# Side-chain replacements in a minibinder for Entamoeba coactosin

A proline flanked by lysines marks the binding site on Entamoeba coactosin, an actin-binding protein. It begins a helical stretch in which nonpolar side chains lie among positively charged ones.

Target sequence: MSGFDLSEVAGPVAEVIDDKNEEVEFVVFGVQTQPNKLVVDAKGKGGLEEVKAALKEDALQFAYYRTISGDEESKRVKFVFISWAGEGIKKPKLRAVMSILKGDVKNVINNFHIELHATSLDDLVEDEIAAKIKKAGGADYSFNTTSN

Starting binder, 72 residues: QHYIFNPEEQSVVDDILFIVRMIIALRNSSDKVKAAEPLREIEGLLREYIEEFRRENSPAAYRELERLIRQQ

In silico complex, binder last:
Amino acid sequence: MSGFDLSEVAGPVAEVIDDKNEEVEFVVFGVQTQPNKLVVDAKGKGGLEEVKAALKEDALQFAYYRTISGDEESKRVKFVFISWAGEGIKKPKLRAVMSILKGDVKNVINNFHIELHATSLDDLVEDEIAAKIKKAGGADYSFNTTSN
Amino acid sequence: QHYIFNPEEQSVVDDILFIVRMIIALRNSSDKVKAAEPLREIEGLLREYIEEFRRENSPAAYRELERLIRQQ
């Protein structure tokens, strides 16, 4: 639909999903034009803080990371998908492209418990994300209800 | 008489028409479930961008933009 080359997406995403892979717990993809493709901007060990370090004010990016969530009786691995349009991205045309591209990306990144939209690092707060994951786990079957 | 955009106007008009074509493509998509979310988002962006153009430019420029959108 978007015409973007997503061939570099599935591999790193599978690395994040693999709980035996201690070296890759997050990946950040950059949206490139000419040619239109997603490239790996960062991946490795860590979580939200490492994702935030790779997000750029003047970029369109997608992030995917795993985290531990749960109550006192059980803790589970949860996956977070973030679409990022930095505040330096001024043209509405680019945000429109991002909307279509996000749909295509979600066909490849289809295993997540929470989806977030962010334009500023202030949108990405650990406690707020943890609360969203806990709330969603109680009432949300997102892997069964995603519109991919 | 036919209005002619200056370069700054033309740049914005080109972006608006690009967005219009994206909406048309989404409306014609065979996968309506996949297209629904981006269509809602992009239609909202288009409305905002058109209104900004109307506020920032002459009525003649706005009428010409409307004419071009109808041709898409």
């Amino acid at each position: 639909m978007s015409g973007f080359d997503l061939s570099e997406v599935a591999g790193p995403v599978a690395e994040v999903i693999d709980d035996k892979n201690e070296e890759v717990e997050f990946v950040v993809f950059g949206v490139q034009t000419q040619p239109n493709k997603l490239v790996v901007d960062a991946k490795g060990k860590g979580g939200l803080e490492e994702v935030k370090a790779a997000l750029k004010e003047d970029a369109l990016q997608f992030a995917y990371y795993r985290t531990i969530s749960g109550d006192e009786e059980s803790k589970r691995v949860k996956f977070v998908f973030i679409s990022w349009a930095g505040e330096g991205i001024k043209k509405p045309k680019l945000r429109a492209v991002m909307s279509i591209l996000k749909g295509d990306v979600k066909n490849v990144i289809n295993n997540f418990h929470i989806e977030l939209h962010a334009t500023s690092l202030d949108d990405l707060v650990e406690d707020e994300i943890a609360a969203k994951i806990k709330k969603a786990g109680g009432a949300d079957y997102s892997f069964n209800t995603t519109s991919n | 008489q036919h209005y002619i955009f200056n370069p700054e106007e033309q740049s914005v008009v080109d972006d608006i028409l690009f967005i219009v074509r994206m909406i048309i493509a989404l409306r014609n998509s065979s996968d309506k479930v996949k297209a629904a979310e981006p269509l809602r988002e992009i239609e909202g962006l288009l409305r905002e961008y058109i209104e900004e153009f109307r506020r920032e430019n002459s009525p003649a420029a706005y009428r010409e933009l409307e004419r071009l959108i109808r041709q898409q």

All structures and binding effects described here are computed rather than measured.

In the starting model, binder helices 1 and 2 cover target Pro92, Ala96, Val97 and Ile100, while acidic binder residues pair with nearby lysines. Each variant makes one replacement in the running best, which is initially the starting binder.

## 1. p.Ile16Leu

Does p.Ile16Leu make a better, worse or equivalent binder? Equivalent, by prediction. On binder helix 1, Ile16 has no steady target contact, whereas leucine reaches target Pro92. Binder Tyr49 also gains a hydrogen bond to target Arg95, but contacts with target Lys93 and Val97 are lost, perhaps cancelling the gains. The starting binder stays.

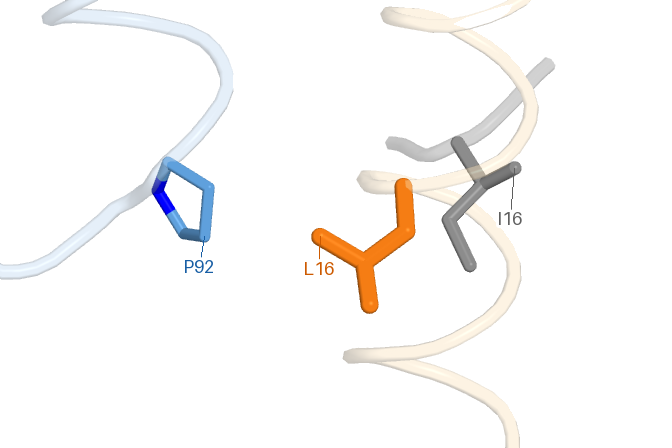
The p.Ile16Leu replacement beside target Pro92, with the old side chain gray, the new one orange and the target blue. Each close-up shows one of several predicted models, with close polar atoms joined by dashes; a bond that most other predictions lack is treated as absent in the text.

## 2. p.Ile42Leu

Is binding worse or better with p.Ile42Leu? Far better, the prediction says. On binder helix 2, isoleucine rests against target Ala96, Ser99 and Ile100; leucine keeps Ala96 and Ile100. Binder Asp15 trades its salt bridge with target Lys93 for a hydrogen bond to that residue's backbone.

Leucine branches farther from the backbone and generally suits helices better, which may improve the fit, though the contacts alone do not explain so large a gain. This variant becomes the running best.

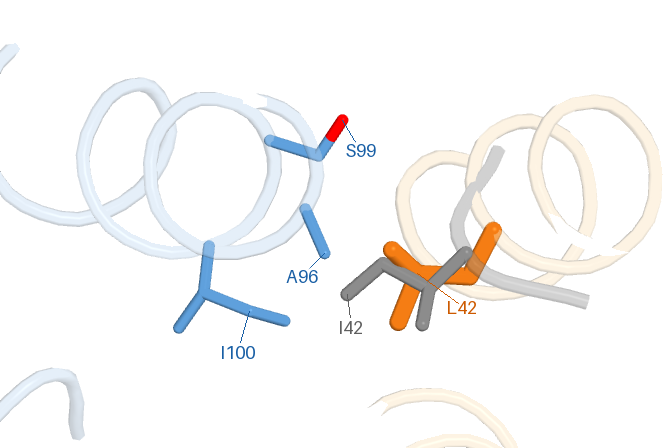
The p.Ile42Leu replacement with target Ala96, Ser99 and Ile100.

## 3. p.Phe18Gln

Does the p.Phe18Gln variant bind more tightly than the running best? No; predicted binding is far weaker. Phe18, on binder helix 1, lies against target Lys93 and Val97, and with glutamine no reliable bound arrangement emerges. A polar amide probably cannot cover valine and the hydrocarbon stem of lysine as the ring does. Phe18 stays.

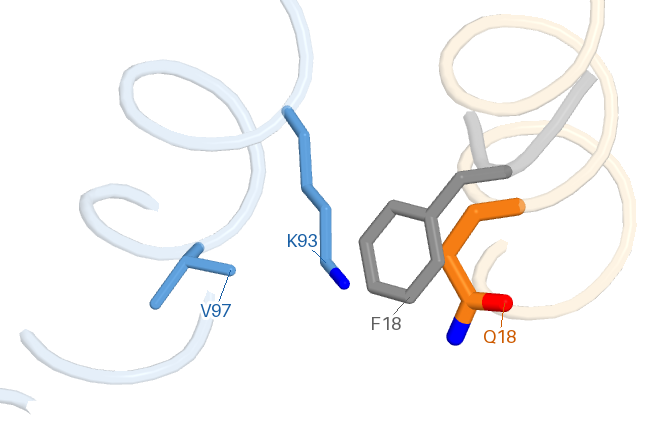
The p.Phe18Gln replacement with target Lys93 and Val97.

## 4. p.Ile16Leu

Suppose p.Ile16Leu is introduced now that the binder carries Leu42: what happens to binding? It is predicted to improve. Leucine again reaches target Pro92, this time with no contacts lost elsewhere. That may explain the difference from variant 1, and it suggests that a replacement's value depends on the surrounding sequence. Leu16 is carried forward.

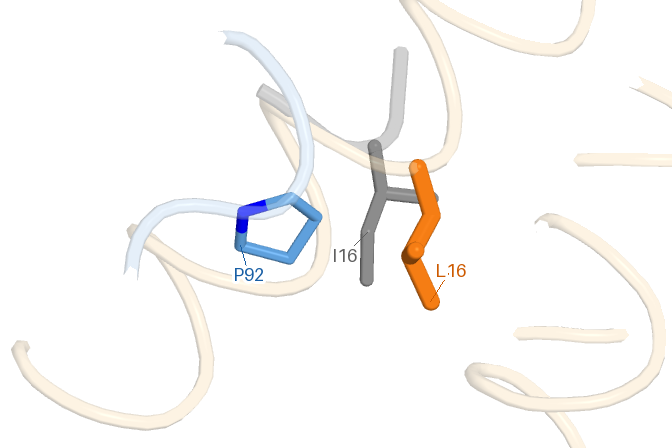
The p.Ile16Leu replacement with target Pro92.

## 5. p.Asp15Leu

Weaker or stronger: the binder with p.Asp15Leu? Much weaker, as modelled. Asp15, on binder helix 1, forms a salt bridge with target Lys91, touches Pro92 and Lys93, and hydrogen-bonds to the Lys93 backbone. Leucine offers neither charge nor a hydrogen-bonding side chain, which is probably why this variant cannot be placed with confidence. Asp15 is retained.

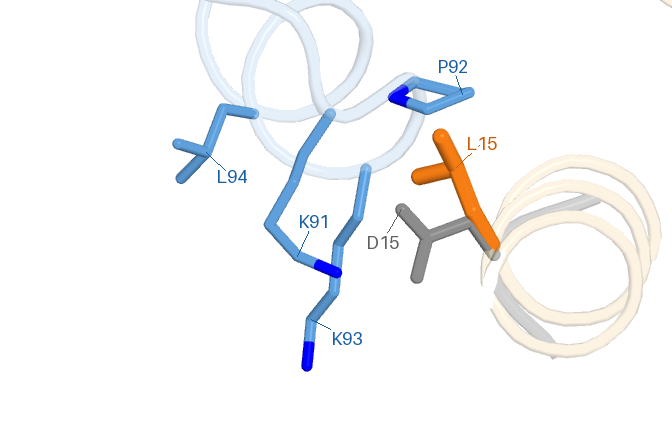
The p.Asp15Leu variant laid onto the earlier pose, with target Lys91, Pro92, Lys93 and Leu94.

## 6. p.Leu42Tyr

Is the p.Leu42Tyr binder better, worse or equivalent? Far worse, by prediction. In the running best, binder Leu42 sits against target Ala96, Ser99 and Ile100. Tyrosine leaves the complex uncertain, plausibly because its bulky ring and hydroxyl do not fit this largely nonpolar spot. Leu42 stays.

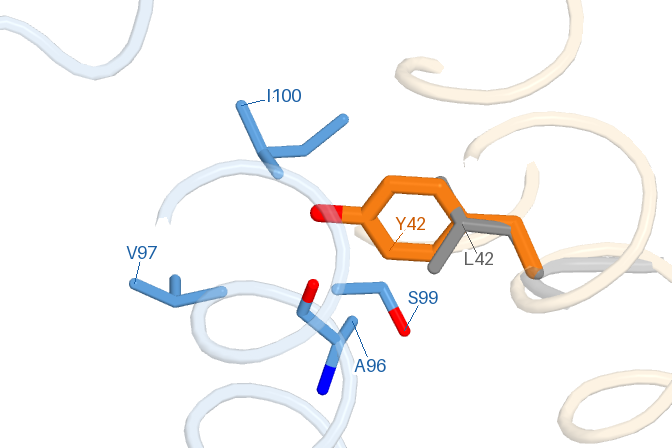
The p.Leu42Tyr variant laid onto the earlier pose, with target Ala96, Val97, Ser99 and Ile100.

## 7. p.Glu41Asp

Is binding worse or better with p.Glu41Asp? Neither; predicted binding is about the same. Glu41, on binder helix 2, hydrogen-bonds to target Ser99 and pairs with target Lys102. The shorter aspartate loses the hydrogen bond but still touches Ser99 and keeps the salt bridge, suggesting that the hydrogen bond is dispensable. The running best keeps Glu41.

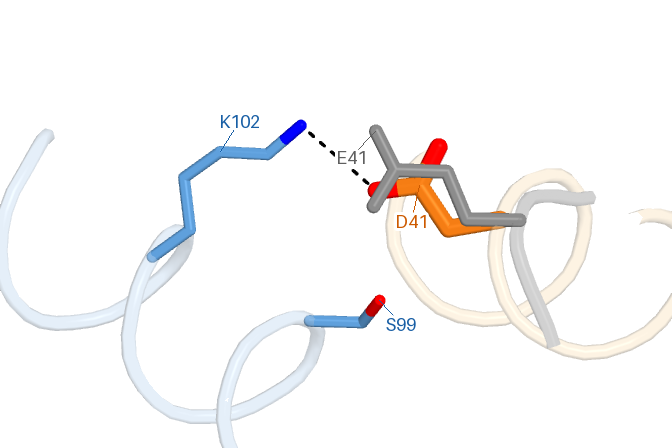
The p.Glu41Asp replacement with target Ser99 and Lys102.

## 8. p.Ile19Ser

Does the p.Ile19Ser variant hold the target more tightly than the running best? No; computed binding is much weaker. Ile19, on binder helix 1, covers target Pro92 and Ala96, while the serine variant has no dependable placement. A small polar side chain likely leaves this nonpolar patch poorly filled. Ile19 remains.

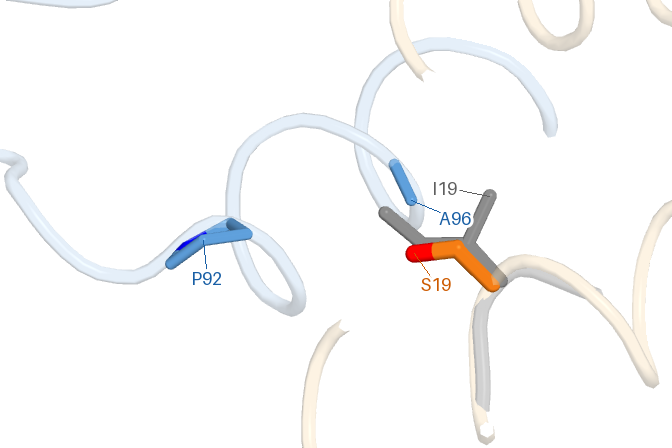
The p.Ile19Ser variant laid onto the earlier pose, with target Pro92 and Ala96.

## 9. p.Glu41Leu

Suppose the binder receives p.Glu41Leu: what happens to binding? It is expected to weaken sharply. Leucine only grazes target Ser99 and cannot pair with target Lys102, which also loses its salt bridge to binder Glu37. Other contacts shift in both directions. Since aspartate is tolerated here, the negative charge seems to be what matters. Glu41 stays.

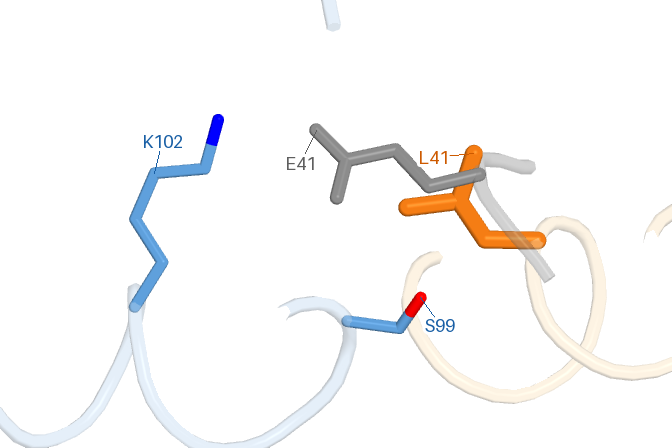
The p.Glu41Leu replacement with target Ser99 and Lys102.

## 10. p.Met22Asn

Weaker or stronger: the binder with p.Met22Asn? Stronger, by prediction. Met22, on binder helix 1, touches target Ala96 and Ile100; asparagine touches only Ile100. Binder Phe18 now reaches target Ala96, although binder Leu26 and Leu42 lose contact with target Ile100 and Ser99, respectively. The smaller side chain may give the Phe18 ring room to settle. Asn22 joins the running best.

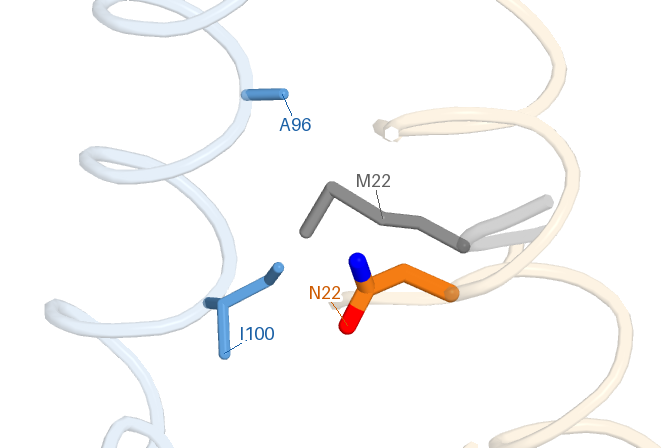
The p.Met22Asn replacement with target Ala96 and Ile100.

## 11. p.Lys34Arg

Does p.Lys34Arg give a better, worse or equivalent binder? Equivalent, as modelled. Lys34, on binder helix 2, only brushes target Asp104 and Asn107, and arginine just brushes Asn107. Exchanging positive side chains at the rim apparently matters little. Lys34 is kept.

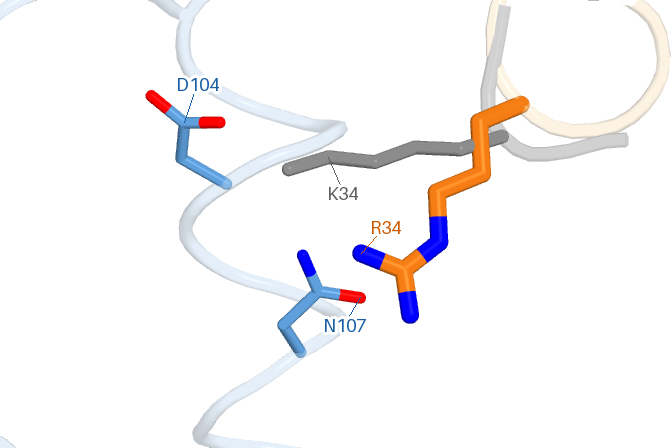
The p.Lys34Arg replacement with target Asp104 and Asn107.

## 12. p.Ile50Thr

Is binding worse or better with p.Ile50Thr? Neither; the prediction hardly moves. At this position on binder helix 2, neither isoleucine nor the more polar threonine makes lasting contact with the target, which probably explains the tolerance. Ile50 stays.

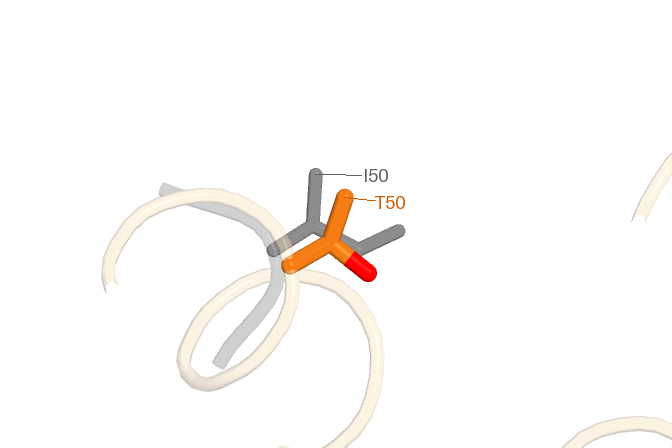
The p.Ile50Thr replacement, with no target residue close enough to draw.

## 13. p.Leu42Pro

Does the p.Leu42Pro variant bind more tightly than the running best? No; predicted binding is far weaker. Binder Leu42 nestles against target Ala96 and Ile100, whereas proline yields no trustworthy complex. Proline has less reach and lacks the backbone hydrogen that a helix uses for bonding, so it may both remove packing and distort helix 2. Leu42 remains.

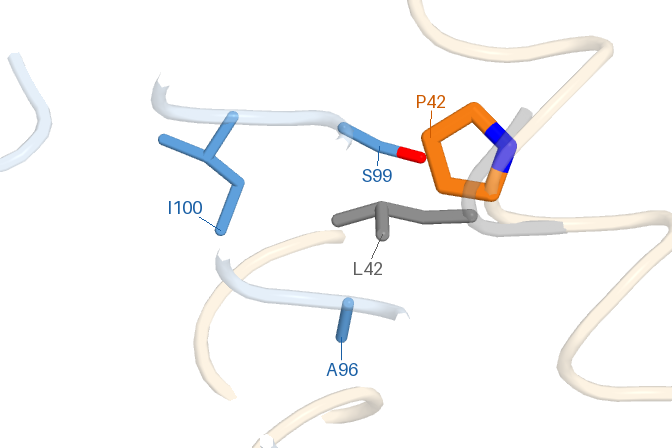
The p.Leu42Pro variant laid onto the earlier pose, with target Ala96, Ser99 and Ile100.

## 14. p.Ser11Asp

Suppose p.Ser11Asp is introduced: what happens to binding? Little change is predicted. Ser11, on binder helix 1, scarcely reaches target Lys91, while aspartate forms a salt bridge with it. The new pair may add little because binder Asp15 already partners that lysine, and water competes for charges at an interface's edge. Ser11 stays.

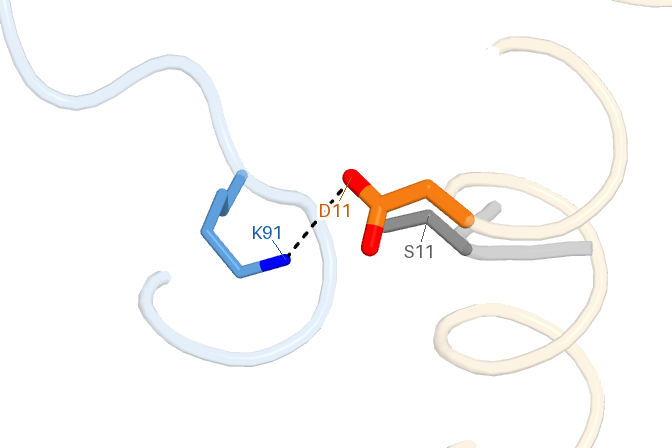
The p.Ser11Asp replacement with target Lys91.

## 15. p.Asn22Ile

Weaker or stronger: the binder with p.Asn22Ile? Weaker, as computed. Both side chains touch target Ile100, but with isoleucine, binder Phe18 loses target Ala96 while binder Leu42 regains target Ser99. This resembles the arrangement with methionine, supporting the idea that a bulkier nonpolar residue here hinders the ring. Asn22 is retained.

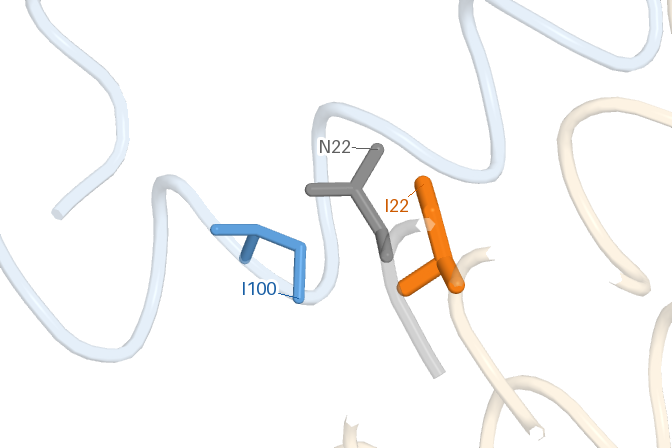
The p.Asn22Ile replacement with target Ile100.

## 16. p.Leu45Trp

Is the p.Leu45Trp binder better, worse or equivalent? Much worse, by prediction. Leu45, on binder helix 2, lies along target Arg95, and with tryptophan the binder finds no convincing position. The large, rigid rings probably crowd the target helix. Leu45 stays.

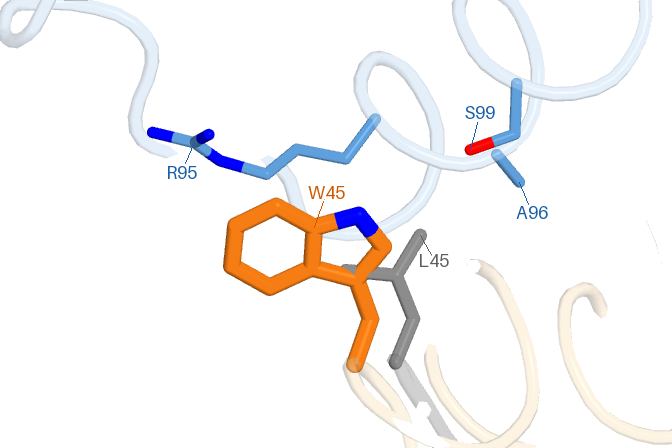
The p.Leu45Trp variant laid onto the earlier pose, with target Arg95, Ala96 and Ser99.

## 17. p.Gln71Ala

Is binding worse or better with p.Gln71Ala? Neither; modelled binding is essentially unchanged. Gln71 lies on helix 3 near the binder's end, where neither it nor alanine steadily contacts the target, so trimming it likely costs the interface nothing. Gln71 is kept.

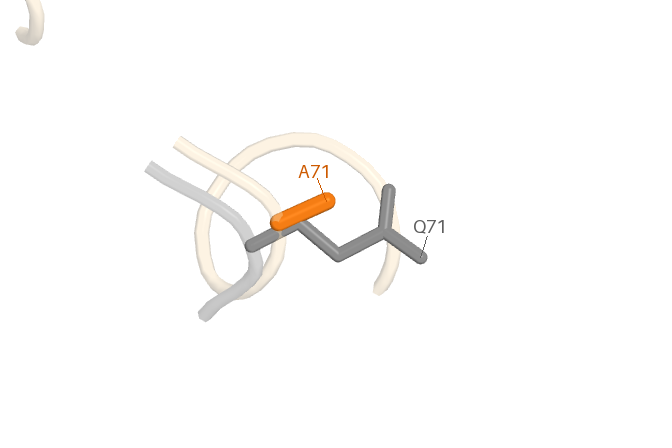
The p.Gln71Ala replacement, with no target residue near enough to show.

## 18. p.Arg63Glu

Does the p.Arg63Glu variant bind more tightly than the running best? No, predicted binding is about the same. Neither side chain engages the target from binder helix 3. The charge reversal is presumably too far from the lysine-rich site to matter. Arg63 remains.

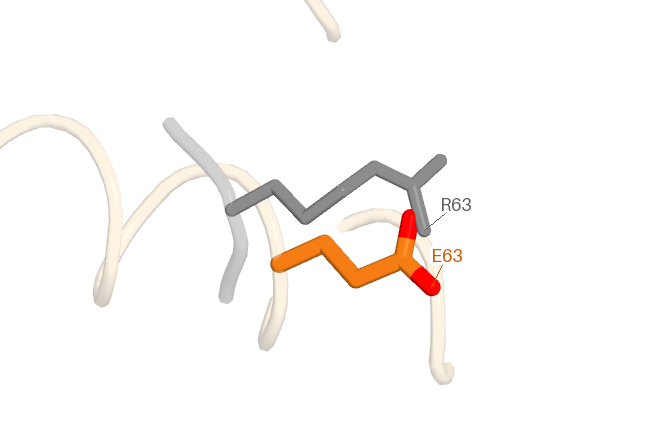
The p.Arg63Glu replacement, with no target residue close enough to draw.

## 19. p.Phe18Gln

Suppose p.Phe18Gln is introduced now that the binder has Leu16 and Asn22: what happens to binding? It is predicted to weaken greatly. Binder Phe18 now spans target Lys93, Ala96 and Val97, and glutamine again leaves the complex unresolved. The ring's nonpolar coverage appears important in both settings, and Phe18 stays.

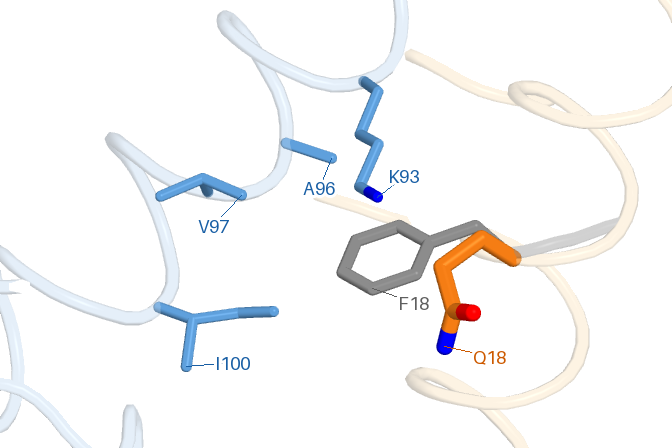
The p.Phe18Gln variant laid onto the earlier pose, with target Lys93, Ala96, Val97 and Ile100.

## What this target wants from a binder

The overall best design carries p.Ile16Leu, p.Met22Asn and p.Ile42Leu. It is predicted to bind far better than the start, with a confidently modelled interface.

Final sequence: QHYIFNPEEQSVVDDLLFIVRNIIALRNSSDKVKAAEPLRELEGLLREYIEEFRRENSPAAYRELERLIRQQ

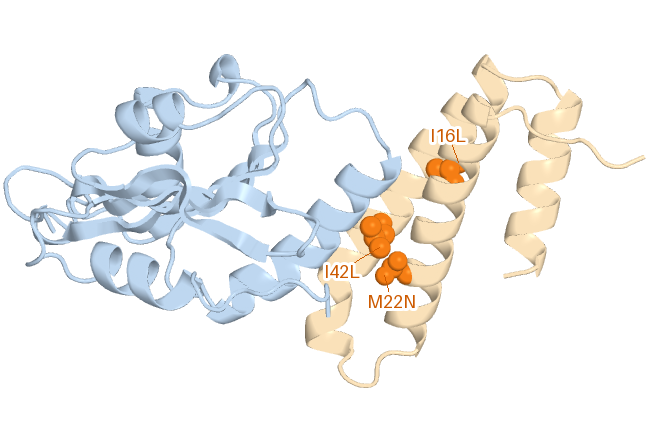
The final complex, with the target pale blue, the binder pale orange and the side chains that differ from the start as orange spheres.

The predictions favor well-fitted nonpolar side chains along the target helix. Binder Leu16 and Ile19 meet target Pro92, binder Phe18 covers target Lys93, Ala96 and Val97, binder Leu42 meets target Ala96 and Ile100, and binder Leu45 lies along target Arg95. At binder position 22, compact asparagine is favored over methionine or isoleucine.

They also favor acids on either side of this patch: binder Asp15 facing target Lys91, and glutamate or aspartate at binder position 41 facing target Lys102. Binder Glu37 pairs with target Lys102 and Lys106, and binder Tyr49 touches target Pro92, but no variant tests their importance.

In the binder, the predictions argue against trading the acids at 15 or 41 for leucine, putting smaller polar residues at 18 or 19, adding large aromatics at 42 or 45, and placing proline at 42. The replacements tried at the rim (11 and 34) or away from the target (50, 63 and 71) make little predicted difference.